# Substitutions in a nanobody designed against CbpM

The target was the chaperone-modulator protein CbpM from Pseudomonadota.

Target sequence: MIVLDEEEITLADLTRTCRVRTEWVMELVDEGVIEPRSHAGPQWRFSATSIVRIQKAQRLQSDLGVNVPGIALALQLLDRIDNLESRLRAASVRPELHDHDDD

Starting nanobody, numbered sequentially along the chain: QVQLVETGGGLVQPGGSLRLSCAASGFTIGDNVMGWARQVPGKGLEWVSYIFPGGYTLYQDSVKGRFTISRDNAKSTVYLQMNSLKPEDTAVYYCATYKVGSGDRLTMDSWGQGTQVTVSS

Folding the sequences together gives this model.
């Protein structure tokens, strides 16, 4: 297992890698879809995992034709589904072995 | 069904090179975070390199400049070119897919059986 919280990608590399316009990335930031790690210096930096989140956003836009607010809502709901499924999986392993009920 | 098969390992002298291949099936490698991990004798499993959708790559500090991850989406194959090999690179190398979890963590999702790389004079 590895935590990538120290591995960053610049805005320029992010837009190049994902083949998206800078303006669209900024809309995603404005809507909270992705969050920059650095708010100082000449170029914004993001977690490298932002590549995956942008890929999901692109698929939502291309498949469903939703605007950025719609993408933000869809990803919030998908994140909530992932969270609930994780809790359900933990709860289905004998409750006396694992109590995961504190949110 | 997801399958990953690593090949290309072997015995090589220090300073030598090897190219590992990972044949993948059951999914689209270009849509996934792919990577290599290695099991060093007497130590735990450690990451070596990742390749993200769109081609962005990351390398562990100890292999930067010596190893190159790449992929061929049409052949559904991930590669690790290993140059300037050192005895400490001796390990079983695994090809893997990764999921992004909470807290910006990459978690191994599927992996192959591994291929042995031995660097010894």
């Amino acid at each position: 297992m590895i935590v990538l919280d120290e591995e960053e990608i610049t805005l320029a590399d992010l837009t190049r890698t994902c083949r998206v316009r800078t303006e669209w990335v900024m809309e995603l930031v404005d809507e909270g879809v992705i969050e920059p790690r650095s708010h100082a210096g000449p170029q914004w930096r993001f977690s490298a995992t932002s590549i995956v989140r942008i890929q999901k956003a692109q698929r939502l836009q291309s498949d469903l034709g939703v605007n950025v607010p719609g993408i933000a809502l869809a990803l919030q709901l998908l994140d909530r589904i992932d969270n609930l499924e994780s809790r359900l999986r933990a709860a289905s392993v004998r409750p006396e072995l694992h109590d995961h009920d504190d949110d | 069904q997801v399958q990953l098969v690593e090949t290309g390992g072997g015995l090589v002298q220090p300073g030598g090179s090897l190219r590992l291949s990972c044949a993948a099936s059951g999914f689209t490698i270009g849509d996934n975070v792919m990577g290599w991990a290695r099991q060093v004798p007497g130590k735990g499993l450690e990451w070596v390199s990742y390749i993200f959708p769109g081609g962005y790559t990351l390398y562990q500090d100890s292999v930067k400049g010596r190893f190159t991850i790449s992929r061929d989406n049409a052949k559904s194959t991930v590669y690790l070119q290993m140059n300037s090999l050192k005895p400490e690179d001796t390990a079983v190398y695994y090809c893997a897919t990764y999921k992004v979890g909470s807290g910006d963590r990459l978690t191994m999702d599927s992996w192959g059986q591994g291929t042995q790389v031995t660097v010894s004079s």

All structures and effects reported here were predicted by a structural model and, though plausible, were not verified by measurement.

## 1. D31Q

The D31Q variant was predicted to bind about as strongly as the starting design, which remained the reference. In CDR1, D31 had formed a backbone hydrogen bond to target Q55, whereas Q31 made no persistent contact. That bond therefore appeared to contribute little.

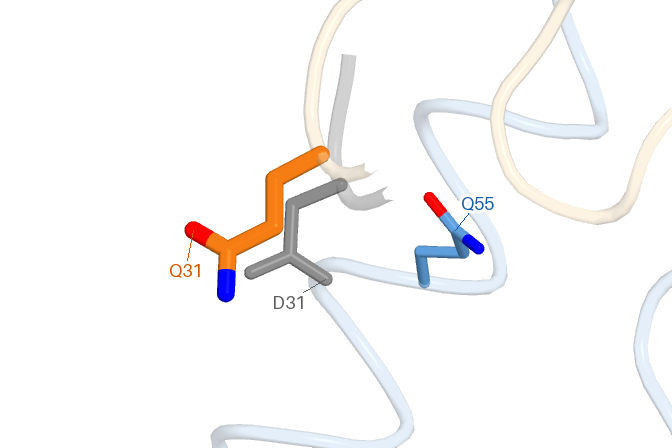
D31Q near target Q55, with the old side chain in gray, the new one in orange and target residues in blue. Each close-up shows one of several predicted models, with close polar atoms joined by dashes; only those that persist from model to model count as bonds in the text.

## 2. L106E

The predicted binding outlook for L106E was very negative, and the substitution was dropped. L106 in CDR3 had rested against L4 of the target's N-terminal strand, but with glutamate the model found no reliable binding arrangement. A carboxylate was plausibly costly to bury beside this nonpolar residue.

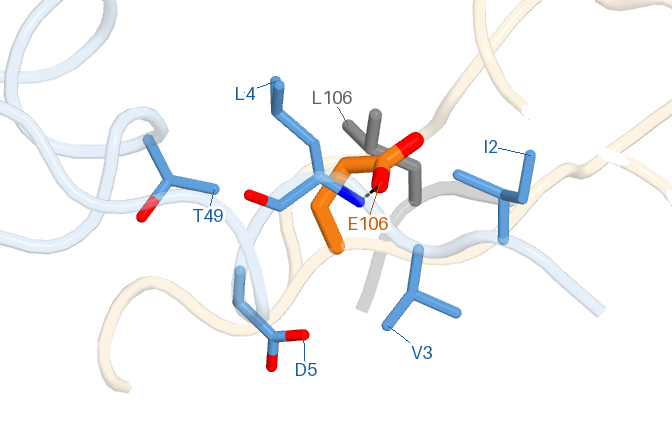
L106E with target I2, V3, L4, D5 and T49.

## 3. Y98F

Compared with the reference, Y98F produced tighter predicted binding, and this variant became the new reference. Y98 in CDR3 had made no lasting contact, whereas F98 lay against target I2, and binder framework residue W47 gained contact with target L4. Removing the hydroxyl may have let the ring settle more readily on the hydrophobic strand.

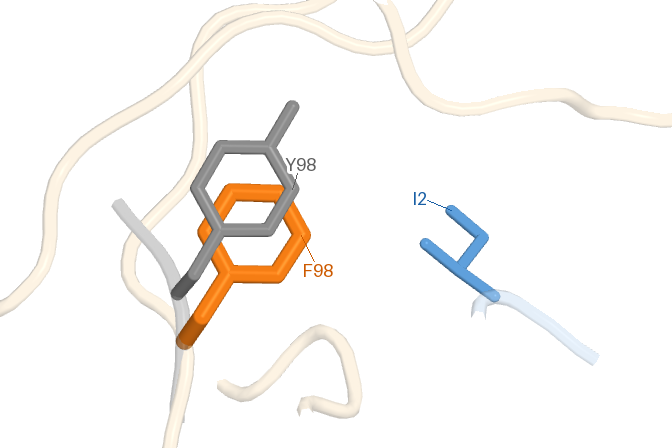
Y98F beside target I2.

## 4. F52V

Predicted engagement of the target by the F52V variant waned sharply, and the reference was kept. F52 in CDR2 had bridged target L4 and the helical residues A48 and I51. Valine yielded no dependable pose, perhaps because it was too short to fill this hydrophobic space.

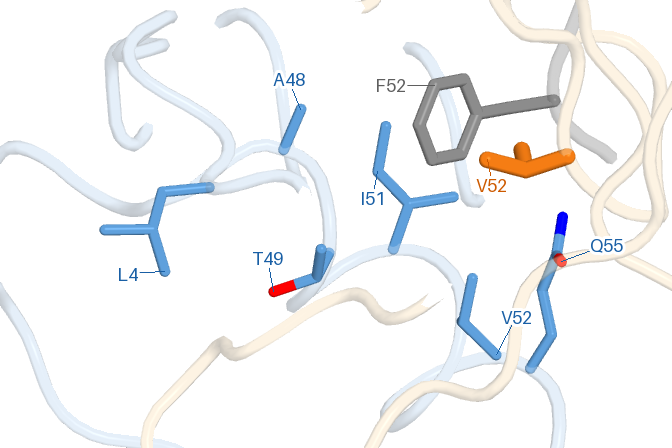
F52V with target L4, A48, T49, I51, V52 and Q55.

## 5. Y56R

The Y56R variant was predicted to bind far less strongly than the reference and was discarded. The ring of Y56 in CDR2 had covered target I9, D13, T17 and I51, while the arginine variant could not be placed with confidence. Although D13 offered an opposite charge, the flanking isoleucines seemed better suited to an aromatic face than to a flexible cation.

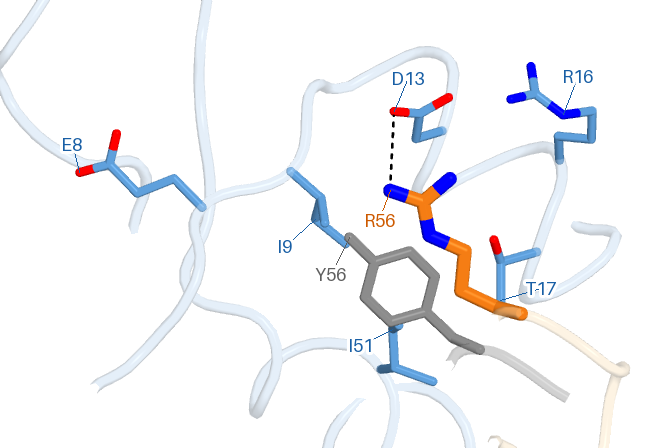
Y56R with target E8, I9, D13, R16, T17 and I51.

## 6. G54Y/R105T

The computed outlook for G54Y/R105T binding was positive, and both substitutions entered the reference. G54 in CDR2 had only grazed target T17, whereas Y54 reached across T17, C18, I51 and Q55 and hydrogen-bonded to Q58. In CDR3, R105 had leaned on target V3, while T105 merely brushed V3, L4, D5 and T49.

Binder D31 also gained a salt bridge to target R59, although binder W47 and L58 lost contact with target L4. Filling vacant helical surface with tyrosine was a plausible source of the gain, but neither substitution was tested alone.

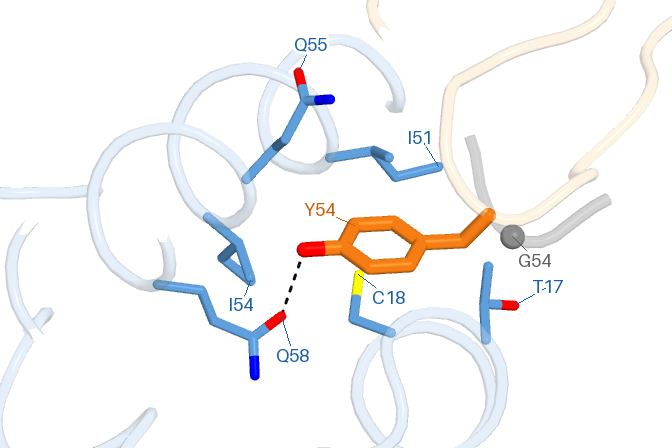
G54Y with target T17, C18, I51, I54, Q55 and Q58.

## 7. Y54L/L106A

Relative to the reference, Y54L/L106A produced much looser predicted binding and was not retained. Binder Y54 had supplied broad helical contact and the bond to target Q58, while L106 by then rested on target T49. No credible pose emerged. Both replacements were smaller and may have left gaps, though their effects could not be separated.

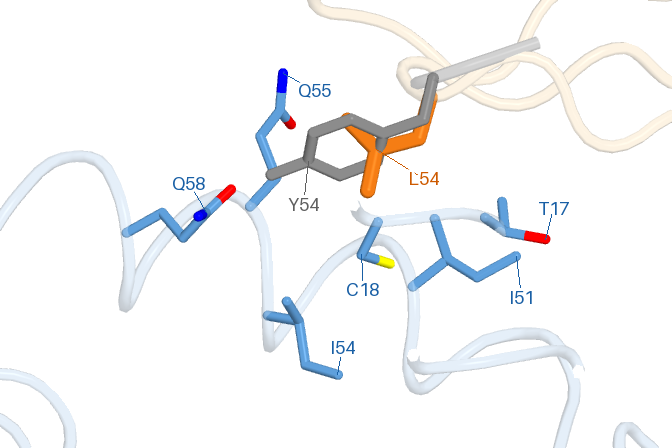
Y54L, overlaid on the earlier design's pose, with target T17, C18, I51, I54, Q55 and Q58.

## 8. L58M/T107I

Modelled engagement by the L58M/T107I variant intensified, and it became the reference. M58 in CDR2 preserved the contact that leucine had made with target E7. In CDR3, T107 had touched target M1, whereas I107 lay against I2, a suitable nonpolar partner.

Binder Y56 additionally gained packing and a hydrogen bond with target E7, and binder F98 met target M1. The benefit may have reflected a closer fit around the target's N-terminus and could not be assigned to either substitution.

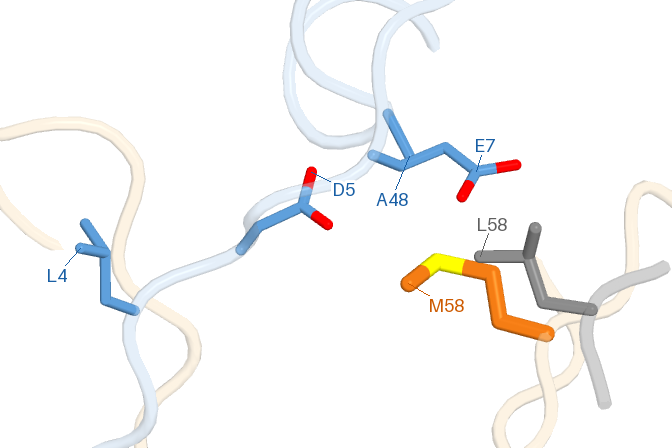
L58M with target L4, D5, E7 and A48.

## 9. F98L/V100T

The F98L/V100T variant was predicted to bind less strongly, leaving the reference unchanged. L98 did not maintain the contact of F98 with target M1. T100 in CDR3 still met target T49 and V52, as valine had, but binder F52 lost contact with V52. Either the shorter reach at position 98 or the new hydroxyl beside a hydrophobic helix residue could have contributed.

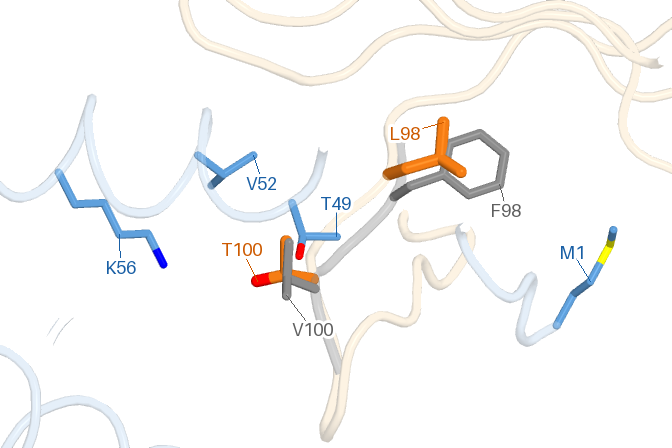
F98L/V100T with target M1, T49, V52 and K56.

## 10. F52I

The modelled binding outlook for F52I was very unfavorable, and it was rejected. Isoleucine kept the contacts of phenylalanine with target A48 and I51 but missed V52. In CDR3, D104 lost its hydrogen bond to target T49, and T105 lost its packing against target V3 and L4. As with valine, a smaller side chain seemed to underfill this region, here also disturbing the neighboring loop.

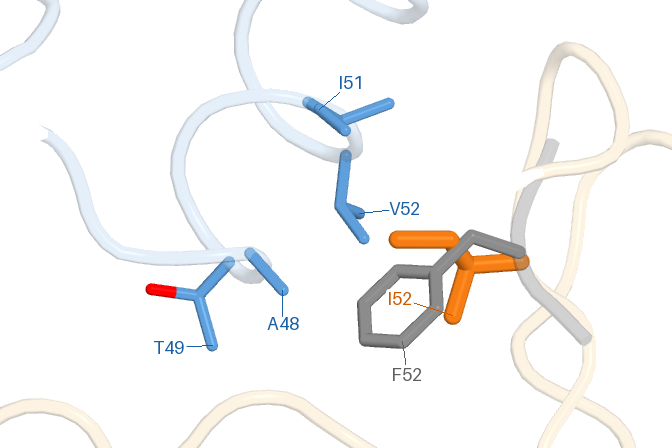
F52I with target A48, T49, I51 and V52.

## 11. V100I/G103R

Compared with the reference, V100I/G103R produced looser predicted binding and was set aside. I100 touched the same target residues as valine, T49 and V52. G103 in CDR3 had skimmed target L4, and R103 found no stable partner. These contacts did not clearly explain the decline, although replacing glycine may have restricted the loop's shape.

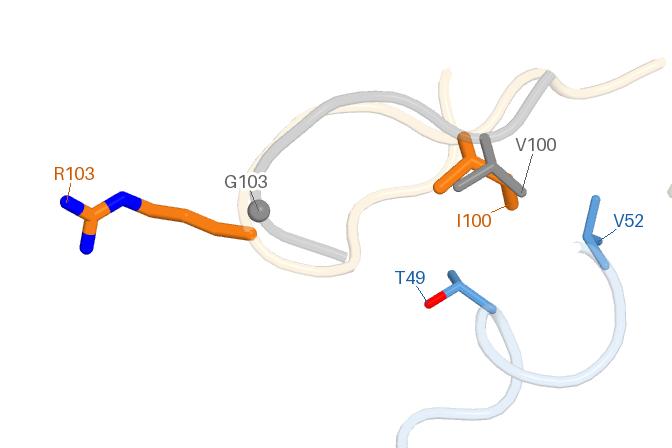
V100I/G103R with target T49 and V52.

## 12. T105E/L106M

Predicted engagement by the T105E/L106M variant waned, and neither substitution was kept. T105 had lain along target I2, V3 and L4, which E105 only brushed. L106 had formed a backbone-to-backbone hydrogen bond with target V3 and contacted T49, whereas M106 made only glancing contacts with M1, I2, V3 and T49.

Binder D31 also lost its bond to target Q55, and binder Y56 and F98 parted from target T17 and M1, respectively. A charge beside the hydrophobic strand, a more flexible residue at 106, or both may have loosened CDR3.

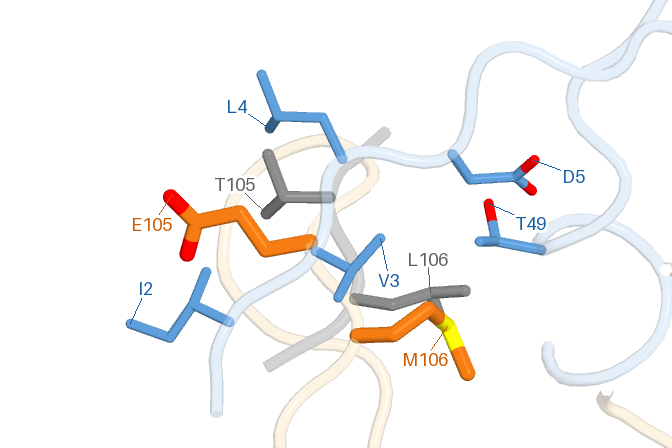
T105E/L106M with target I2, V3, L4, D5 and T49.

## 13. L106F

The L106F variant was expected to bind much less strongly than the reference and was not adopted. F106 contacted target A48 and T49 but lacked the backbone bond that L106 had made with V3. Binder W47 and M58 gained contacts with target E7 and A48, respectively. However, the hydrogen bonds from binder D31 to target Q55 and from binder Y56 to target E7 disappeared, as did the contact of binder F52 with target V52. With F52 present, a second ring near A48 may have caused crowding.

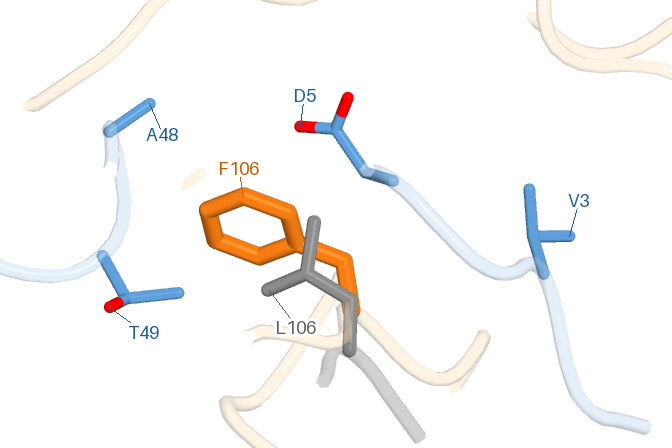
L106F with target V3, D5, A48 and T49.

## 14. P53K/Y54R

The predicted outlook for P53K/Y54R binding was strongly negative, and the reference stood. In CDR2, P53 had rested on target Q55 and Y54 had spanned the adjacent helical surface. The variant adopted a different pose, in which both new residues formed backbone hydrogen bonds to target D30, and R54 lay against D30 and E31 with a salt bridge to E31. The added positive charges apparently favored an acidic patch that did not compensate for the original site.

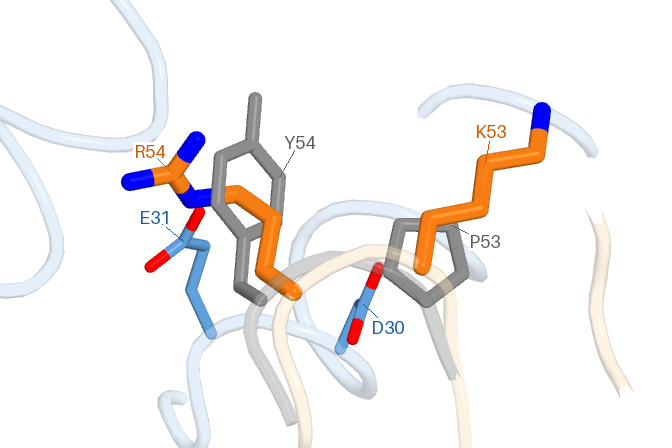
P53K/Y54R with target D30 and E31, showing the old binder superimposed on the new pose.

## 15. F52I/L106W

Against the reference, F52I/L106W produced roughly equivalent predicted binding and was not carried forward. I52 again touched target A48 and I51 but not V52. Unlike F106, W106 preserved the backbone bond to target V3. It also hydrogen-bonded to D5 and extended the leucine's T49 contact to D5, A48 and V52. Binder M58 gained contact with target A48, while binder D31 lost its bond to target Q55.

Because F52I alone had fared far worse against the same reference, L106W evidently compensated for it, perhaps by occupying space vacated by the phenylalanine. L106W was not tested alone.

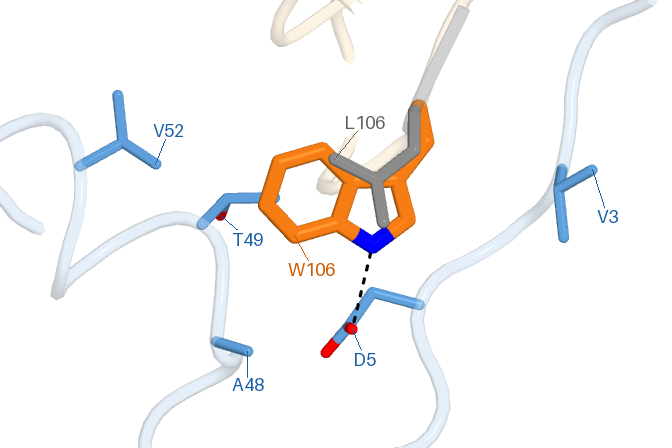
L106W with target V3, D5, A48, T49 and V52.

## 16. M108L

Modelled engagement by the M108L variant persisted essentially unchanged, so the reference kept its methionine. Both residues at this CDR3 position lay against target M1 and formed a backbone-to-backbone hydrogen bond with it. A main-chain interaction supported by a similarly sized nonpolar side chain plausibly explained the tolerance.

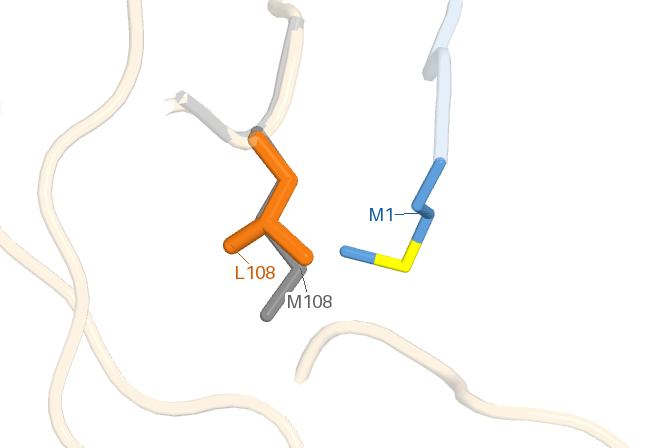
M108L beside target M1.

## 17. Y56W/V100L

The Y56W/V100L variant was predicted to bind far less strongly and was discarded. W56 retained target I9, T17 and I51 and added D13, but lost the tyrosine's contacts with E7 and A48, including the E7 hydrogen bond. L100 kept target T49 and V52 and also reached R53.

Binder M58 gained target A48, but binder D31, F98 and D104 lost their respective interactions with target Q55, M1 and the D5 backbone. The missing hydroxyl or the added bulk at either position may have unsettled the interface.

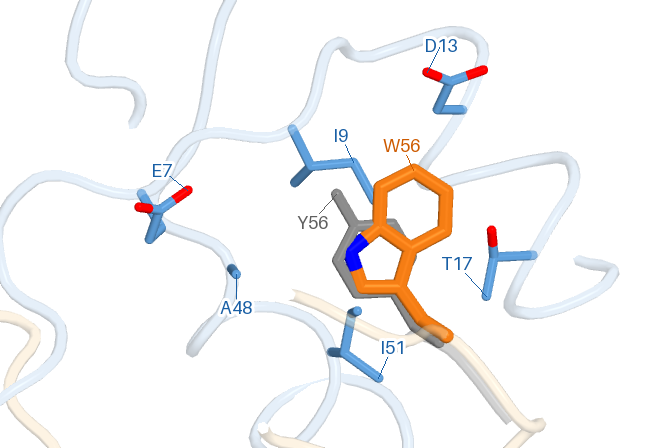
Y56W with target E7, I9, D13, T17, A48 and I51.

## 18. P53I/Y56W

The computed binding outlook for P53I/Y56W was very poor, and the pair was rejected. Binder P53 had contacted target Q55, and Y56 had linked target E7 to the helical surface, but the variant gave no trustworthy pose. Removing proline may have relaxed CDR2 while tryptophan forfeited the E7 bond, although neither effect was isolated.

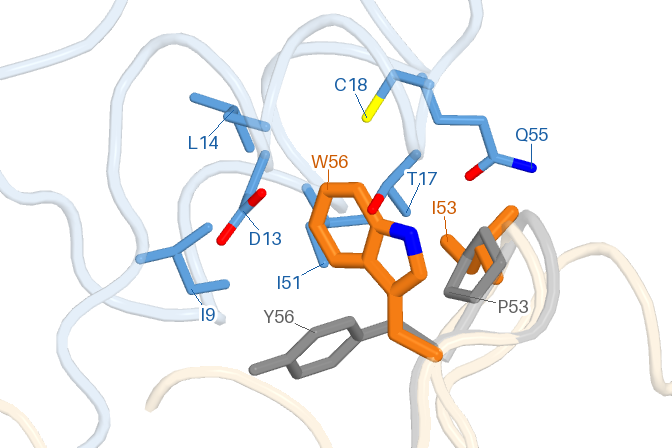
P53I/Y56W, overlaid on the earlier design's pose, with target I9, D13, L14, T17, C18, I51 and Q55.

## 19. Y54E/D104N

Compared with the reference, Y54E/D104N produced much looser predicted binding and was not retained. Binder D104 had formed a salt bridge with target R37, a hydrogen bond to T49 and a backbone bond with D5, and had touched S47. The model could not reliably position the variant. Asparagine could not form that salt bridge, and glutamate put a charge on the partly nonpolar surface covered by Y54, so either may have contributed.

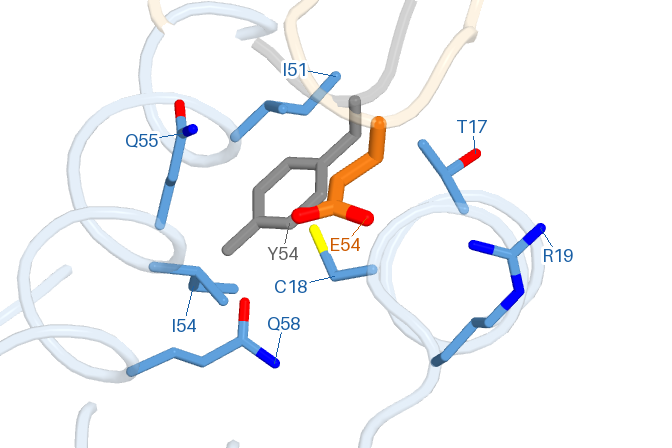
Y54E with target T17, C18, R19, I51, I54, Q55 and Q58.

## Final design and interface preferences

The best design overall was variant 8, carrying G54Y/L58M/Y98F/R105T/T107I. It had a confidently modelled interface and was predicted to bind far better than the starting nanobody.

Final sequence: QVQLVETGGGLVQPGGSLRLSCAASGFTIGDNVMGWARQVPGKGLEWVSYIFPYGYTMYQDSVKGRFTISRDNAKSTVYLQMNSLKPEDTAVYYCATFKVGSGDTLIMDSWGQGTQVTVSS

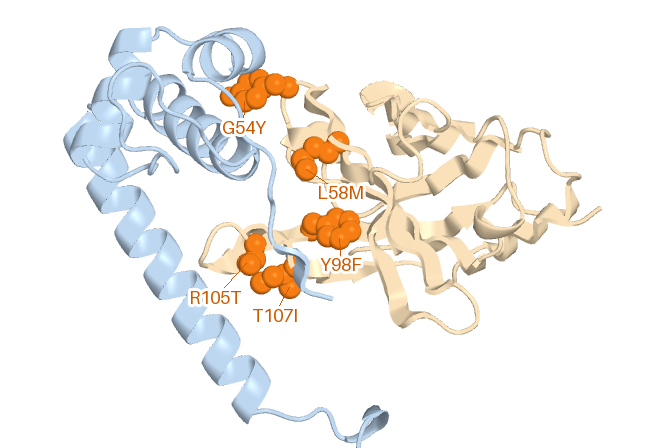
The final complex, with the target in pale blue, the binder in pale orange and side chains that differ from the start as orange spheres.

The predictions favored aromatic CDR2 residues over the target's helical surface. Binder F52 covered target A48, I51 and V52, while tyrosines at 54 and 56 combined ring packing with hydrogen bonds to target Q58 and E7, respectively. Binder P53 and V100 supplied compact nonpolar contacts with the same helix as F52, although they were only ever changed alongside other residues.

Along the target's N-terminal strand, the predictions favored uncharged, mostly hydrophobic CDR3 residues: F98, T105, L106, I107 and methionine or leucine at 108. Binder residues 104, 106 and 108 formed backbone bonds with target D5, V3 and M1. Charge was accommodated where it had a partner, as in the pairing of binder D104 with target R37 and binder D31 with target R59.

The predictions argued against variants that introduced charge at binder positions 53, 54, 56, 105 or 106, and against those that replaced either CDR2 tyrosine, even with tryptophan at 56. Shrinking residue 52 alone or placing phenylalanine at 106 was also disfavored. Those two positions appeared to share space, since isoleucine at 52 was tolerated only with tryptophan at 106.